The starting design was a 114-residue nanobody (VHH) directed at a type III pantothenate kinase from Alphaproteobacteria. All structures and binding effects described here were predicted by computation, and none was measured. Residues are numbered sequentially along each chain, not by an antibody scheme.

Target: MLLVIDGGNTNIVFGLRQGKDQFLNWRKSTDPAFTADDYASWLAFHLKSHDYTFADITGIMISTVVPETLPALRRFAGRYIDAPCYVLTADDLSHGVTIAIDKPEQAGADRIANAAAVSSIYACPSIVIDFGTATTFDYISGEGEYCGGVISPGVNLSIDALYQAAARLPLIDPAHWHKDLPIIGKTTIAAMNSGLFFGYISLFEGIVARIKDNANAPDATVVATGGLGAIFCDASPIINIYDPTLTLKGLAIIFERQQVTL

Starting design: QVQLVESGGGLVQAEGSLRLSCLVSGDTKGYASIGWYRQAPGKQREFVARIEYNGNTNYADSVRGRFTISKDNSKKTLYLQMGSLQPEDTAVYYCRLSKYRPYWGQGTQVTVSS

The predicted pose of the binder on its target:
Amino acid sequence: MLLVIDGGNTNIVFGLRQGKDQFLNWRKSTDPAFTADDYASWLAFHLKSHDYTFADITGIMISTVVPETLPALRRFAGRYIDAPCYVLTADDLSHGVTIAIDKPEQAGADRIANAAAVSSIYACPSIVIDFGTATTFDYISGEGEYCGGVISPGVNLSIDALYQAAARLPLIDPAHWHKDLPIIGKTTIAAMNSGLFFGYISLFEGIVARIKDNANAPDATVVATGGLGAIFCDASPIINIYDPTLTLKGLAIIFERQQVTL
Amino acid sequence: QVQLVESGGGLVQAEGSLRLSCLVSGDTKGYASIGWYRQAPGKQREFVARIEYNGNTNYADSVRGRFTISKDNSKKTLYLQMGSLQPEDTAVYYCRLSKYRPYWGQGTQVTVSS
């Protein structure tokens, strides 16, 4: 089985590929102090709960946007897993995604992975919304090219900003968000929930509409990923697909591309 | 660096058949897809057919059922078998390999006479 590691700013996601588009996945907090033995102990527990061991892993794909975590992840792979290990880096030209931005070196590994996934699995042209630490919007052309995008403040950052801005406002919990919330809040909490939830829906709907118009792609498939994507997919019909494992699928595709030549 | 060289174009009568070849050289490790595009006089270049790295094939609606794309990895050659050719298929046919950037061949002329 392929092990895919997606190292983000907040969490590292460990995905074990079960089938074509199926993953068992676990996440832990991103911690640069975590050792190779810490990763091994943690992952061995989760593998064992599904009757797996490290011996069942036949390949490893590592990507991280936090360079400080990479040495321990590489050491973990090398010490505990007897399998080919690939690390996606900015200067690796074998990922198979055509980069069509002014400075190709600025394409992050997570964006490259998302582009690989949507161009292989879903229809193009497409817009990828990643509801992560920041909310990002990436345009993928009809030819599967990464054409650039938009970066906006993430949902949790916006929640925290409102909490910090006023002395007695509560910290909002997005778990209570749903499409039937009243737009006009009759309490401070109701007003905050409305502004954050519907304001954010208006934000991404407006950005998607502008991208579709600018790219002359009115029928672009909108694919959402990231933690809060399910809530927003339920609340807005402009999101066609919610895929919480999109980046893991993209990394798996890039790993597969490393195994083939024409 | 990747190089693509098309061959097999020519003049053919309507309802005829033709097979195009694209010889691939250079470093193709990590490629996403390889395929065919065409450009008729006075028109924009259009997609014809493609094979993904995993073997999945895609065709433009205008050629589905008439054209068959295939490849032979041992010969590093992409093929386009064109059947039931019509004058509208007259174009320069280009081979394209998608990697971190697109690579294009020089093209081969296909002319279908009525």

The nanobody sat across a target loop running from Leu93 to Ile99 and the target's C-terminal helix and tail. Binder Gly30 in CDR1, with Lys99 and Tyr100 in CDR3, made backbone hydrogen bonds to the loop. Binder Val24, Thr28, Tyr31, Ile34, Lys71 and Asn73 gathered around the target's last residue, Leu262, while Tyr53 in CDR2 lay against the helix. Off to one side, target Glu143 formed a hydrogen bond with binder Tyr37 and salt bridges with binder Arg50 and Arg96.

Each design below applied edits to the working design, the best nanobody up to that point, and was compared with it.

## Design 1: Tyr100Asn

With Tyr100Asn in CDR3, predicted affinity was much higher. The tyrosine had rested against target Leu93 and shared a backbone hydrogen bond with target Ile99. Asparagine kept that bond and added hydrogen bonds to the target backbone at Leu93, His95 and Gly96, along with further contact at Ser94 and His95. Binder Lys29 also gained a backbone hydrogen bond to target Ser94.

A short amide can both donate and accept hydrogen bonds, which probably suited the loop's exposed backbone better than a bulky ring did. Asn100 entered the working design.

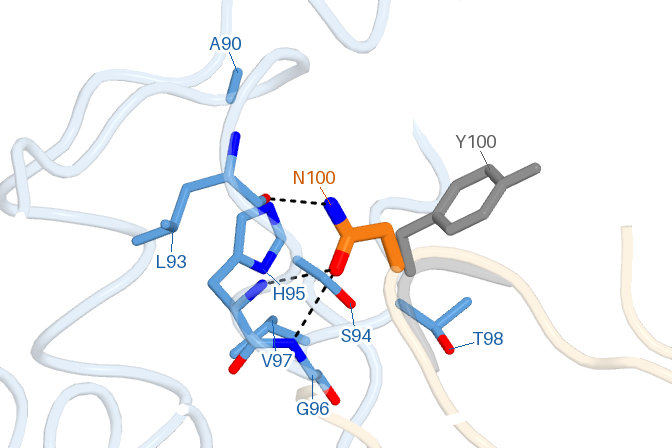
Tyr100Asn beside target Leu93, Ser94, His95 and Gly96, with the old side chain gray, the new one orange and target residues blue. Here and below, any dashes link polar atoms that lie close in one sampled model; the discussion ignores those that don't recur across predictions.

## Design 2: Gly30Pro

Gly30Pro in CDR1 underperformed in silico by a wide margin. The glycine had made backbone hydrogen bonds with target Gly96 and Arg257, bridging loop and helix. Proline touched target Ser94, His95, Arg257 and Gln258 but made neither bond, and binder Thr28 lost its hydrogen bond to target Leu262. Proline lacks a backbone NH and restricts the chain's shape, either of which could explain the loss. Gly30 stayed.

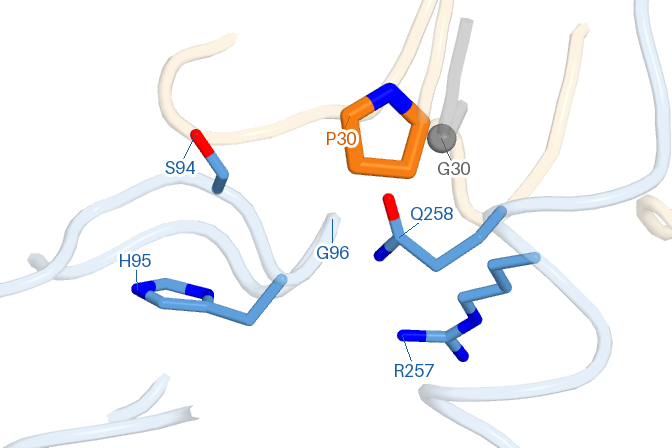
Gly30Pro with target Ser94, His95, Gly96, Arg257 and Gln258.

## Design 3: Tyr31Phe + Asn100Leu

Predicted affinity fell sharply with Tyr31Phe + Asn100Leu. The complex could not be modelled reliably, so there were no new contacts to interpret. Binder Tyr31 had lain against target Thr261 and Leu262, and phenylalanine removed only its hydroxyl. Leucine is close to asparagine in size, but its side chain cannot hydrogen bond to the target loop. That was a plausible cause, though the pair could not establish it. Both edits were dropped.

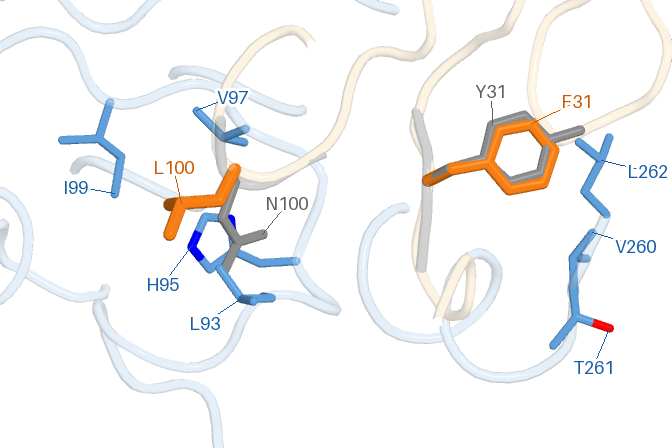
Tyr31Phe + Asn100Leu with target Leu93, His95, Thr261 and Leu262.

## Design 4: Tyr31Phe + Asn100Asp

The pair Tyr31Phe + Asn100Asp gave lower predicted affinity. Binder Phe31 kept the contacts with target Thr261 and Leu262 and added Val260. Binder Asp100, however, only rested against target Leu93, with none of asparagine's hydrogen bonds. Aspartate has nearly the same shape, but it replaces the donor NH2 with a charged oxygen, a poor partner for backbone carbonyls. The contacts pointed toward position 100 without isolating it, and the working design was unchanged.

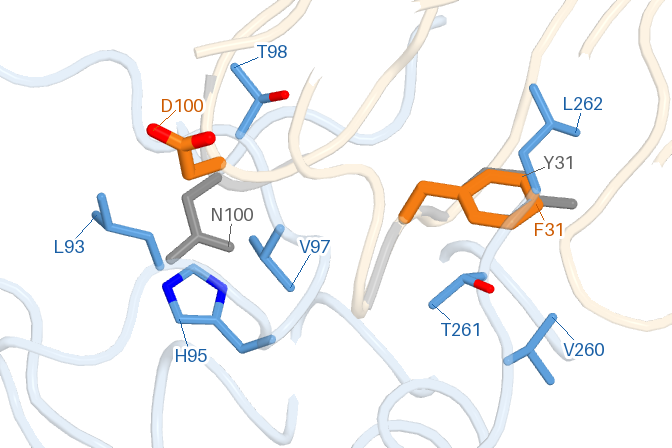
Tyr31Phe + Asn100Asp with target Leu93, His95, Val260, Thr261 and Leu262.

## Design 5: Asn100Phe + Arg101Gly

Asn100Phe + Arg101Gly, both in CDR3, fell far short of the working design in silico and yielded no dependable model of the complex. Binder Arg101 had only grazed target Thr98, so it had little direct contact to lose. Removing the Asn100 amide may have cost more, and glycine may also have loosened CDR3. Neither edit was kept.

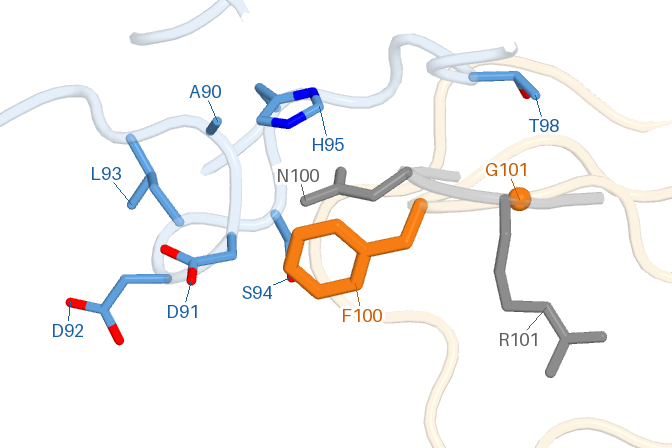
Asn100Phe + Arg101Gly near target Leu93, Ser94, His95 and Thr98.

## Design 6: Tyr53Phe + Asn100Leu

For Tyr53Phe + Asn100Leu, predicted affinity was far lower. Binder Phe53 still covered target Ile253, Glu256, Arg257 and Val260, but without a hydroxyl it lost the hydrogen bond to Glu256. Binder Leu100 still touched target Ser94 and His95, yet every hydrogen bond at that position disappeared. Preserving nonpolar contact was apparently not enough, although the cost could not be divided between the edits. Both were set aside.

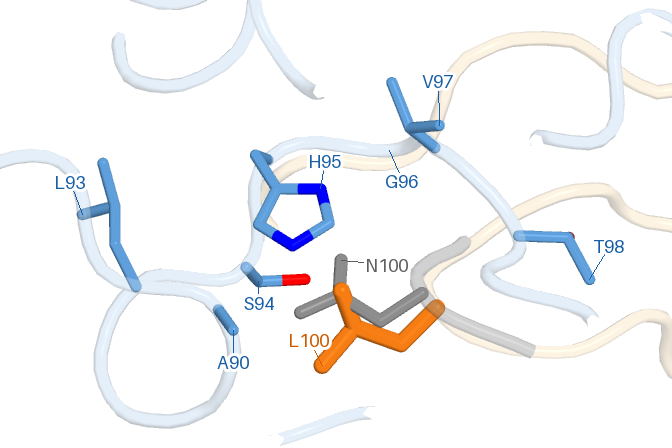
Asn100Leu against the target loop from Leu93 to Thr98.

## Design 7: Lys29Arg

Lys29Arg in CDR1 underperformed heavily in silico. Lysine had contacted target Gln258 and Thr261, and its backbone had hydrogen bonded to target Ser94. Arginine retained only the Thr261 contact. New backbone bonds appeared from binder Gly30 to target Val260 and from binder Lys99 to target Val97, but binder Asn100 lost its bonds to the backbone of target Leu93 and His95. The charge was conserved, so the larger side chain may have shifted how this design sat on the loop. Lys29 remained.

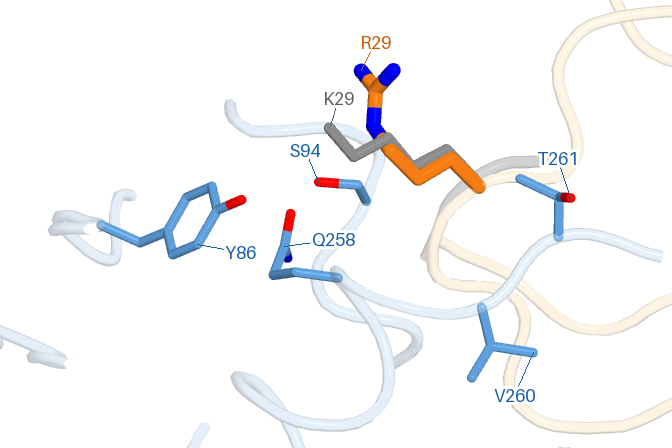
Lys29Arg with target Ser94, Gln258, Val260 and Thr261.

## Design 8: Gly30Asn + Asn100Asp

Combining Gly30Asn + Asn100Asp lowered predicted affinity greatly and left the nanobody's placement uncertain. Both binder positions had hydrogen bonded to target Gly96. A side chain at position 30 could crowd the close backbone approach that glycine allowed, while aspartate again removed the side-chain donor at 100. Either might have been responsible, and neither went forward.

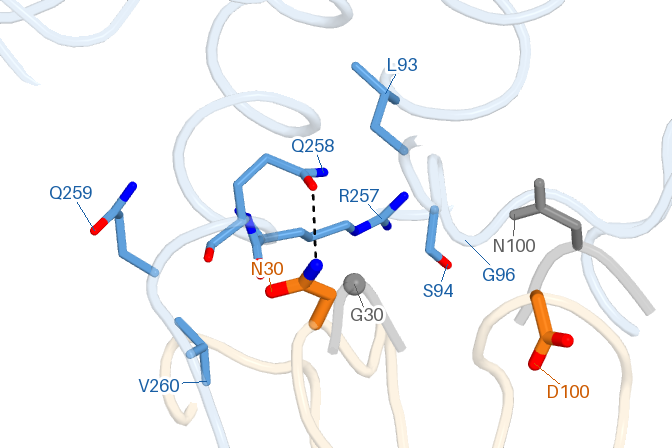
Gly30Asn + Asn100Asp with target Leu93, Ser94, Gly96, Arg257 and Gln258.

## Design 9: Ile34Lys + Lys99Arg

A large drop in predicted affinity followed Ile34Lys + Lys99Arg, and no trustworthy binding arrangement emerged. Binder Ile34 in CDR1 had touched target Leu262, so lysine probably brought a charge into a nonpolar contact. Binder Lys99 had bonded to target Thr98 through its backbone, which arginine could do in principle, though with added bulk. The effects could not be separated, and both edits were discarded.

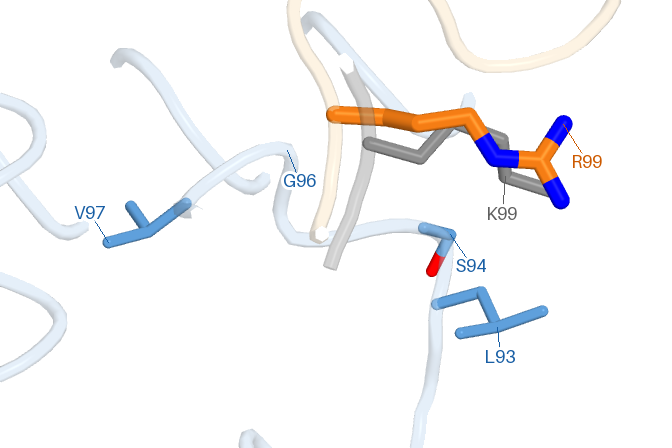
Lys99Arg near target Leu93, Ser94, Gly96 and Val97.

## Design 10: Tyr31Gly + Lys99Ser

Tyr31Gly + Lys99Ser outperformed the working design in silico. Binder Ser99 kept the same backbone hydrogen bonds to target Thr98, so these did not need lysine's length or charge. Binder Gly31 gave up the ring's contact with target Thr261 and Leu262 and only brushed the target. Binder Leu97 now reached Leu262, while binder Val24 lost it, and binder Lys29 lost its contacts with target Ser94 and Thr261.

The contacts did not clearly explain the gain, though smaller side chains may have let the tail settle differently. Both edits were carried forward, with neither credited alone.

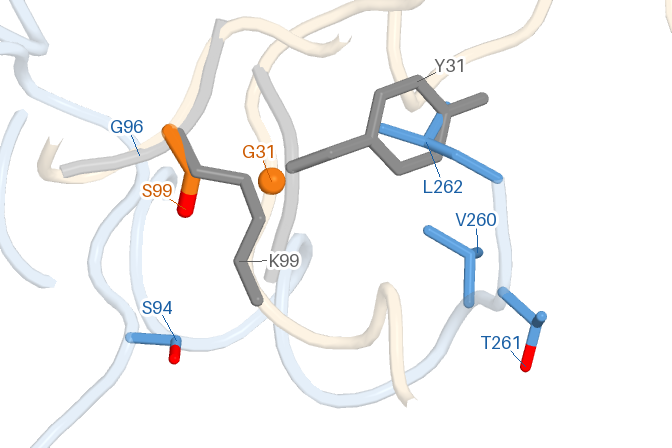
Tyr31Gly + Lys99Ser with target Ser94, Gly96, Val260, Thr261 and Leu262.

## Design 11: Tyr53Asn + Pro102Gly

With Tyr53Asn + Pro102Gly, predicted affinity was much lower, and the model could not place the nanobody with any certainty. Binder Tyr53 had spread over the target helix and bonded to Glu256, and asparagine was probably too short to do both. Binder Pro102 had made only slight contact with target Thr98, but glycine could have made CDR3 more flexible. The working design took neither edit.

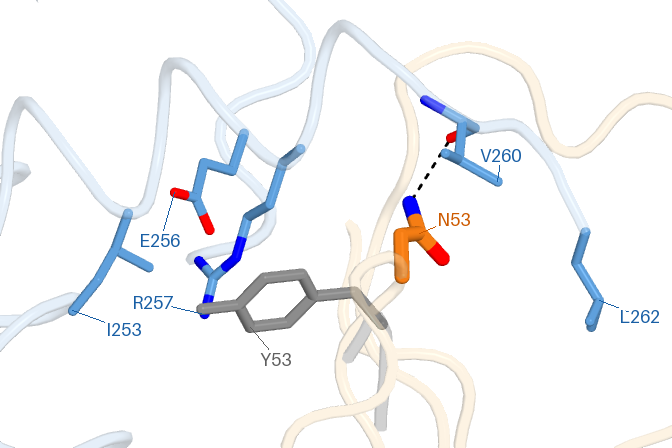
Tyr53Asn with target Ile253, Glu256, Arg257 and Val260.

## Design 12: Ile34Leu + Asn100Arg

In silico, Ile34Leu + Asn100Arg underperformed badly and produced no credible complex. Leucine preserved the nonpolar character of the binder residue facing target Leu262, changing only its branching. Arginine offers hydrogen bond donors, but on a long, charged side chain that was unlikely to fit where Asn100 met the target loop. That was the more drastic change, although it was not tested alone. Both edits were rejected.

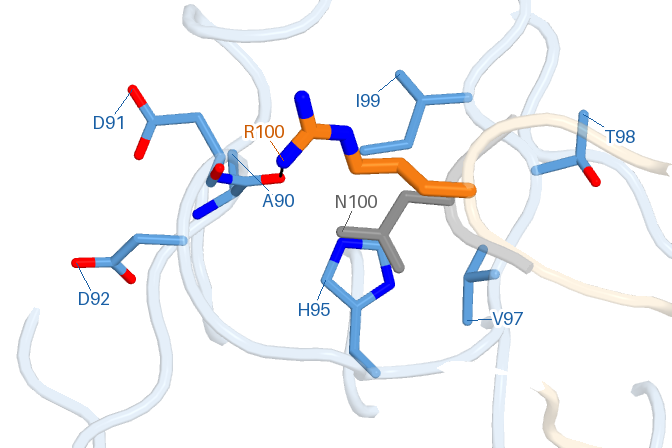
Asn100Arg near target Ala90, His95, Val97, Thr98 and Ile99.

## Design 13: Ala32Ile

The single CDR1 edit Ala32Ile sent predicted affinity far lower. Alanine's methyl group had sat against target Gly96, and with isoleucine the complex could no longer be modelled with confidence. A large branched side chain probably had no room so close to the target backbone. Ala32 was retained.

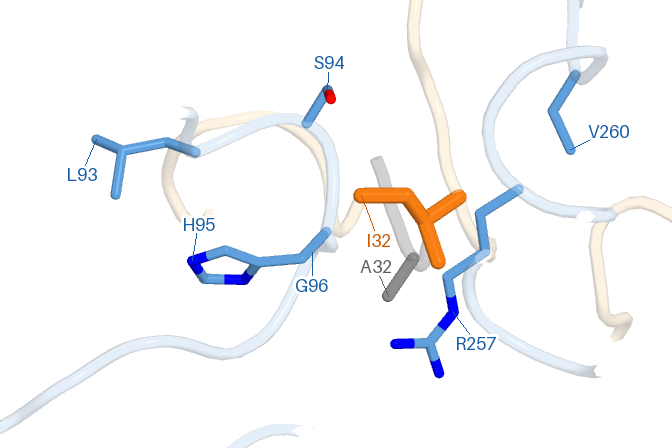
Ala32Ile with target Ser94, His95, Gly96 and Arg257.

## Design 14: Lys29Arg + Pro102Tyr

Predicted affinity was higher with Lys29Arg + Pro102Tyr. Where binder Pro102 had only skimmed target Thr98, tyrosine lay against Thr98 and Glu145 and hydrogen bonded to Glu145, on a target strand. Binder Arg29, like the lysine it replaced here, touched the target only lightly. Binder Asn100 gained a hydrogen bond to the backbone of target Ala90, while binder Arg50 lost its salt bridge with target Glu143.

Tyrosine's reach and hydroxyl offered a plausible explanation, but the edit was not isolated. Lys29Arg had fared poorly alone in design 7, though before positions 31 and 99 changed, so its contribution here was unknown. Both edits joined the working design.

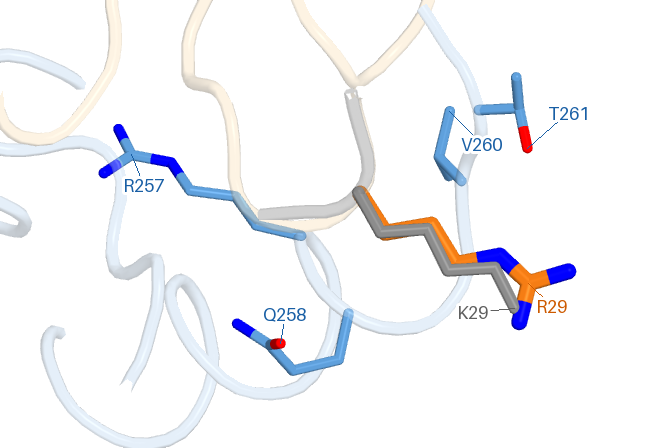
Lys29Arg with target Arg257, Gln258, Val260 and Thr261.

## Design 15: Ser98Leu + Asn100Gln

Ser98Leu + Asn100Gln in CDR3 markedly underperformed in silico. Binder Leu98, like the serine, made only glancing contact with the target near Gly96. Binder Gln100 touched target Ser94 but lost all of asparagine's hydrogen bonds. Glutamine carries the same amide one carbon farther out, which suggested that reach mattered as well as chemistry, though Leu98 may have contributed. Neither edit was adopted.

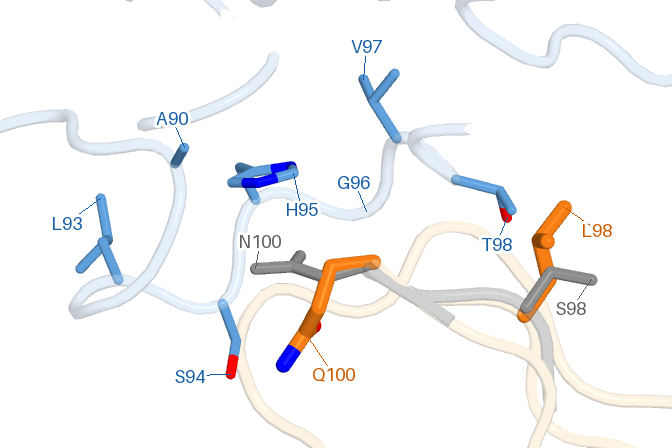
Ser98Leu + Asn100Gln along the target loop from Leu93 to Thr98.

## Design 16: Asn100Phe

On its own, Asn100Phe gave far lower predicted affinity. Phenylalanine rested against target Leu93 and kept the backbone bond with target Ile99, much as the original tyrosine had. The hydrogen bonds to target Ala90, Leu93, His95 and Gly96 were gone. With no accompanying edit, this supported the inference that the loop favored a short amide over a ring. Asn100 stayed.

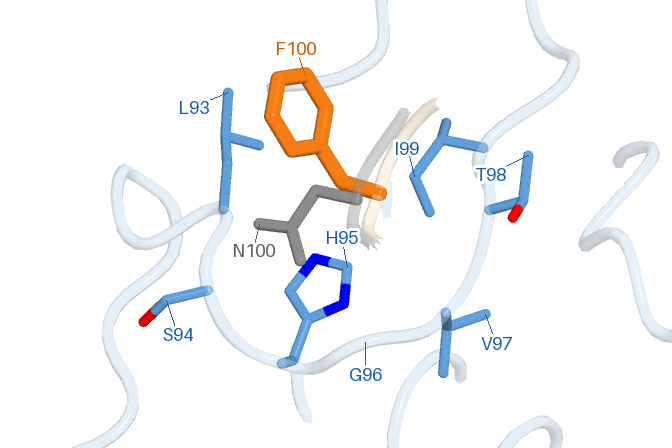
Asn100Phe with target Leu93, Ser94, His95, Gly96 and Ile99.

## The final design and what the target favors

The best overall was design 14, carrying Lys29Arg + Tyr31Gly + Lys99Ser + Asn100 in place of tyrosine + Pro102Tyr. Its predicted affinity was much higher than that of the starting design, and its interface was modelled with confidence.

Final design: QVQLVESGGGLVQAEGSLRLSCLVSGDTRGGASIGWYRQAPGKQREFVARIEYNGNTNYADSVRGRFTISKDNSKKTLYLQMGSLQPEDTAVYYCRLSSNRYYWGQGTQVTVSS

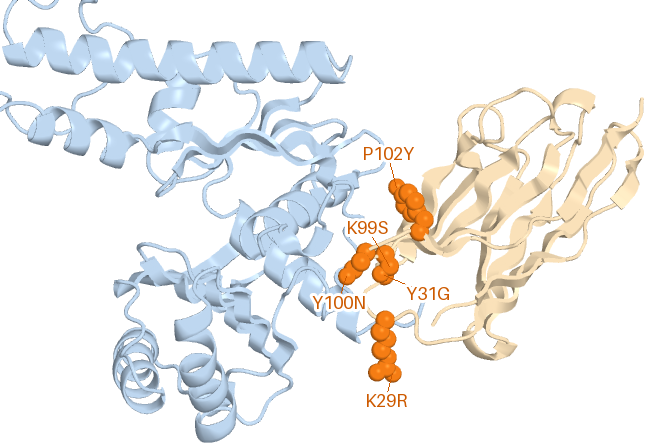
The whole final complex, with the target pale blue, the binder pale orange and the side chains that differ from the start as orange spheres.

Above all, the predictions favored hydrogen bonding to the backbone of the target loop from Ala90 to Ile99. Asparagine at binder position 100 did this best, and every design with an aromatic, aliphatic, charged or longer amide side chain there fared worse, although most carried a second edit. Close to target Gly96, the predictions favored small binder residues, Gly30 and Ala32, and disfavored proline at 30 and isoleucine at 32. Binder position 99 bonded through its backbone, and serine sufficed.

Elsewhere, the favored design combined a ring and a hydroxyl at binder positions 53 and 102, with tyrosines reaching target Glu256 and Glu145. It held target Leu262 with binder Thr28 and the nonpolar Ile34 and Leu97, and met target Glu143 with binder Tyr37 and Arg96. The ring at binder position 31 and the Arg50 salt bridge appeared dispensable, while arginine at 29 was accepted only alongside other edits. The predictions argued against crowding the target loop and against trading its hydrogen bonds for nonpolar contact.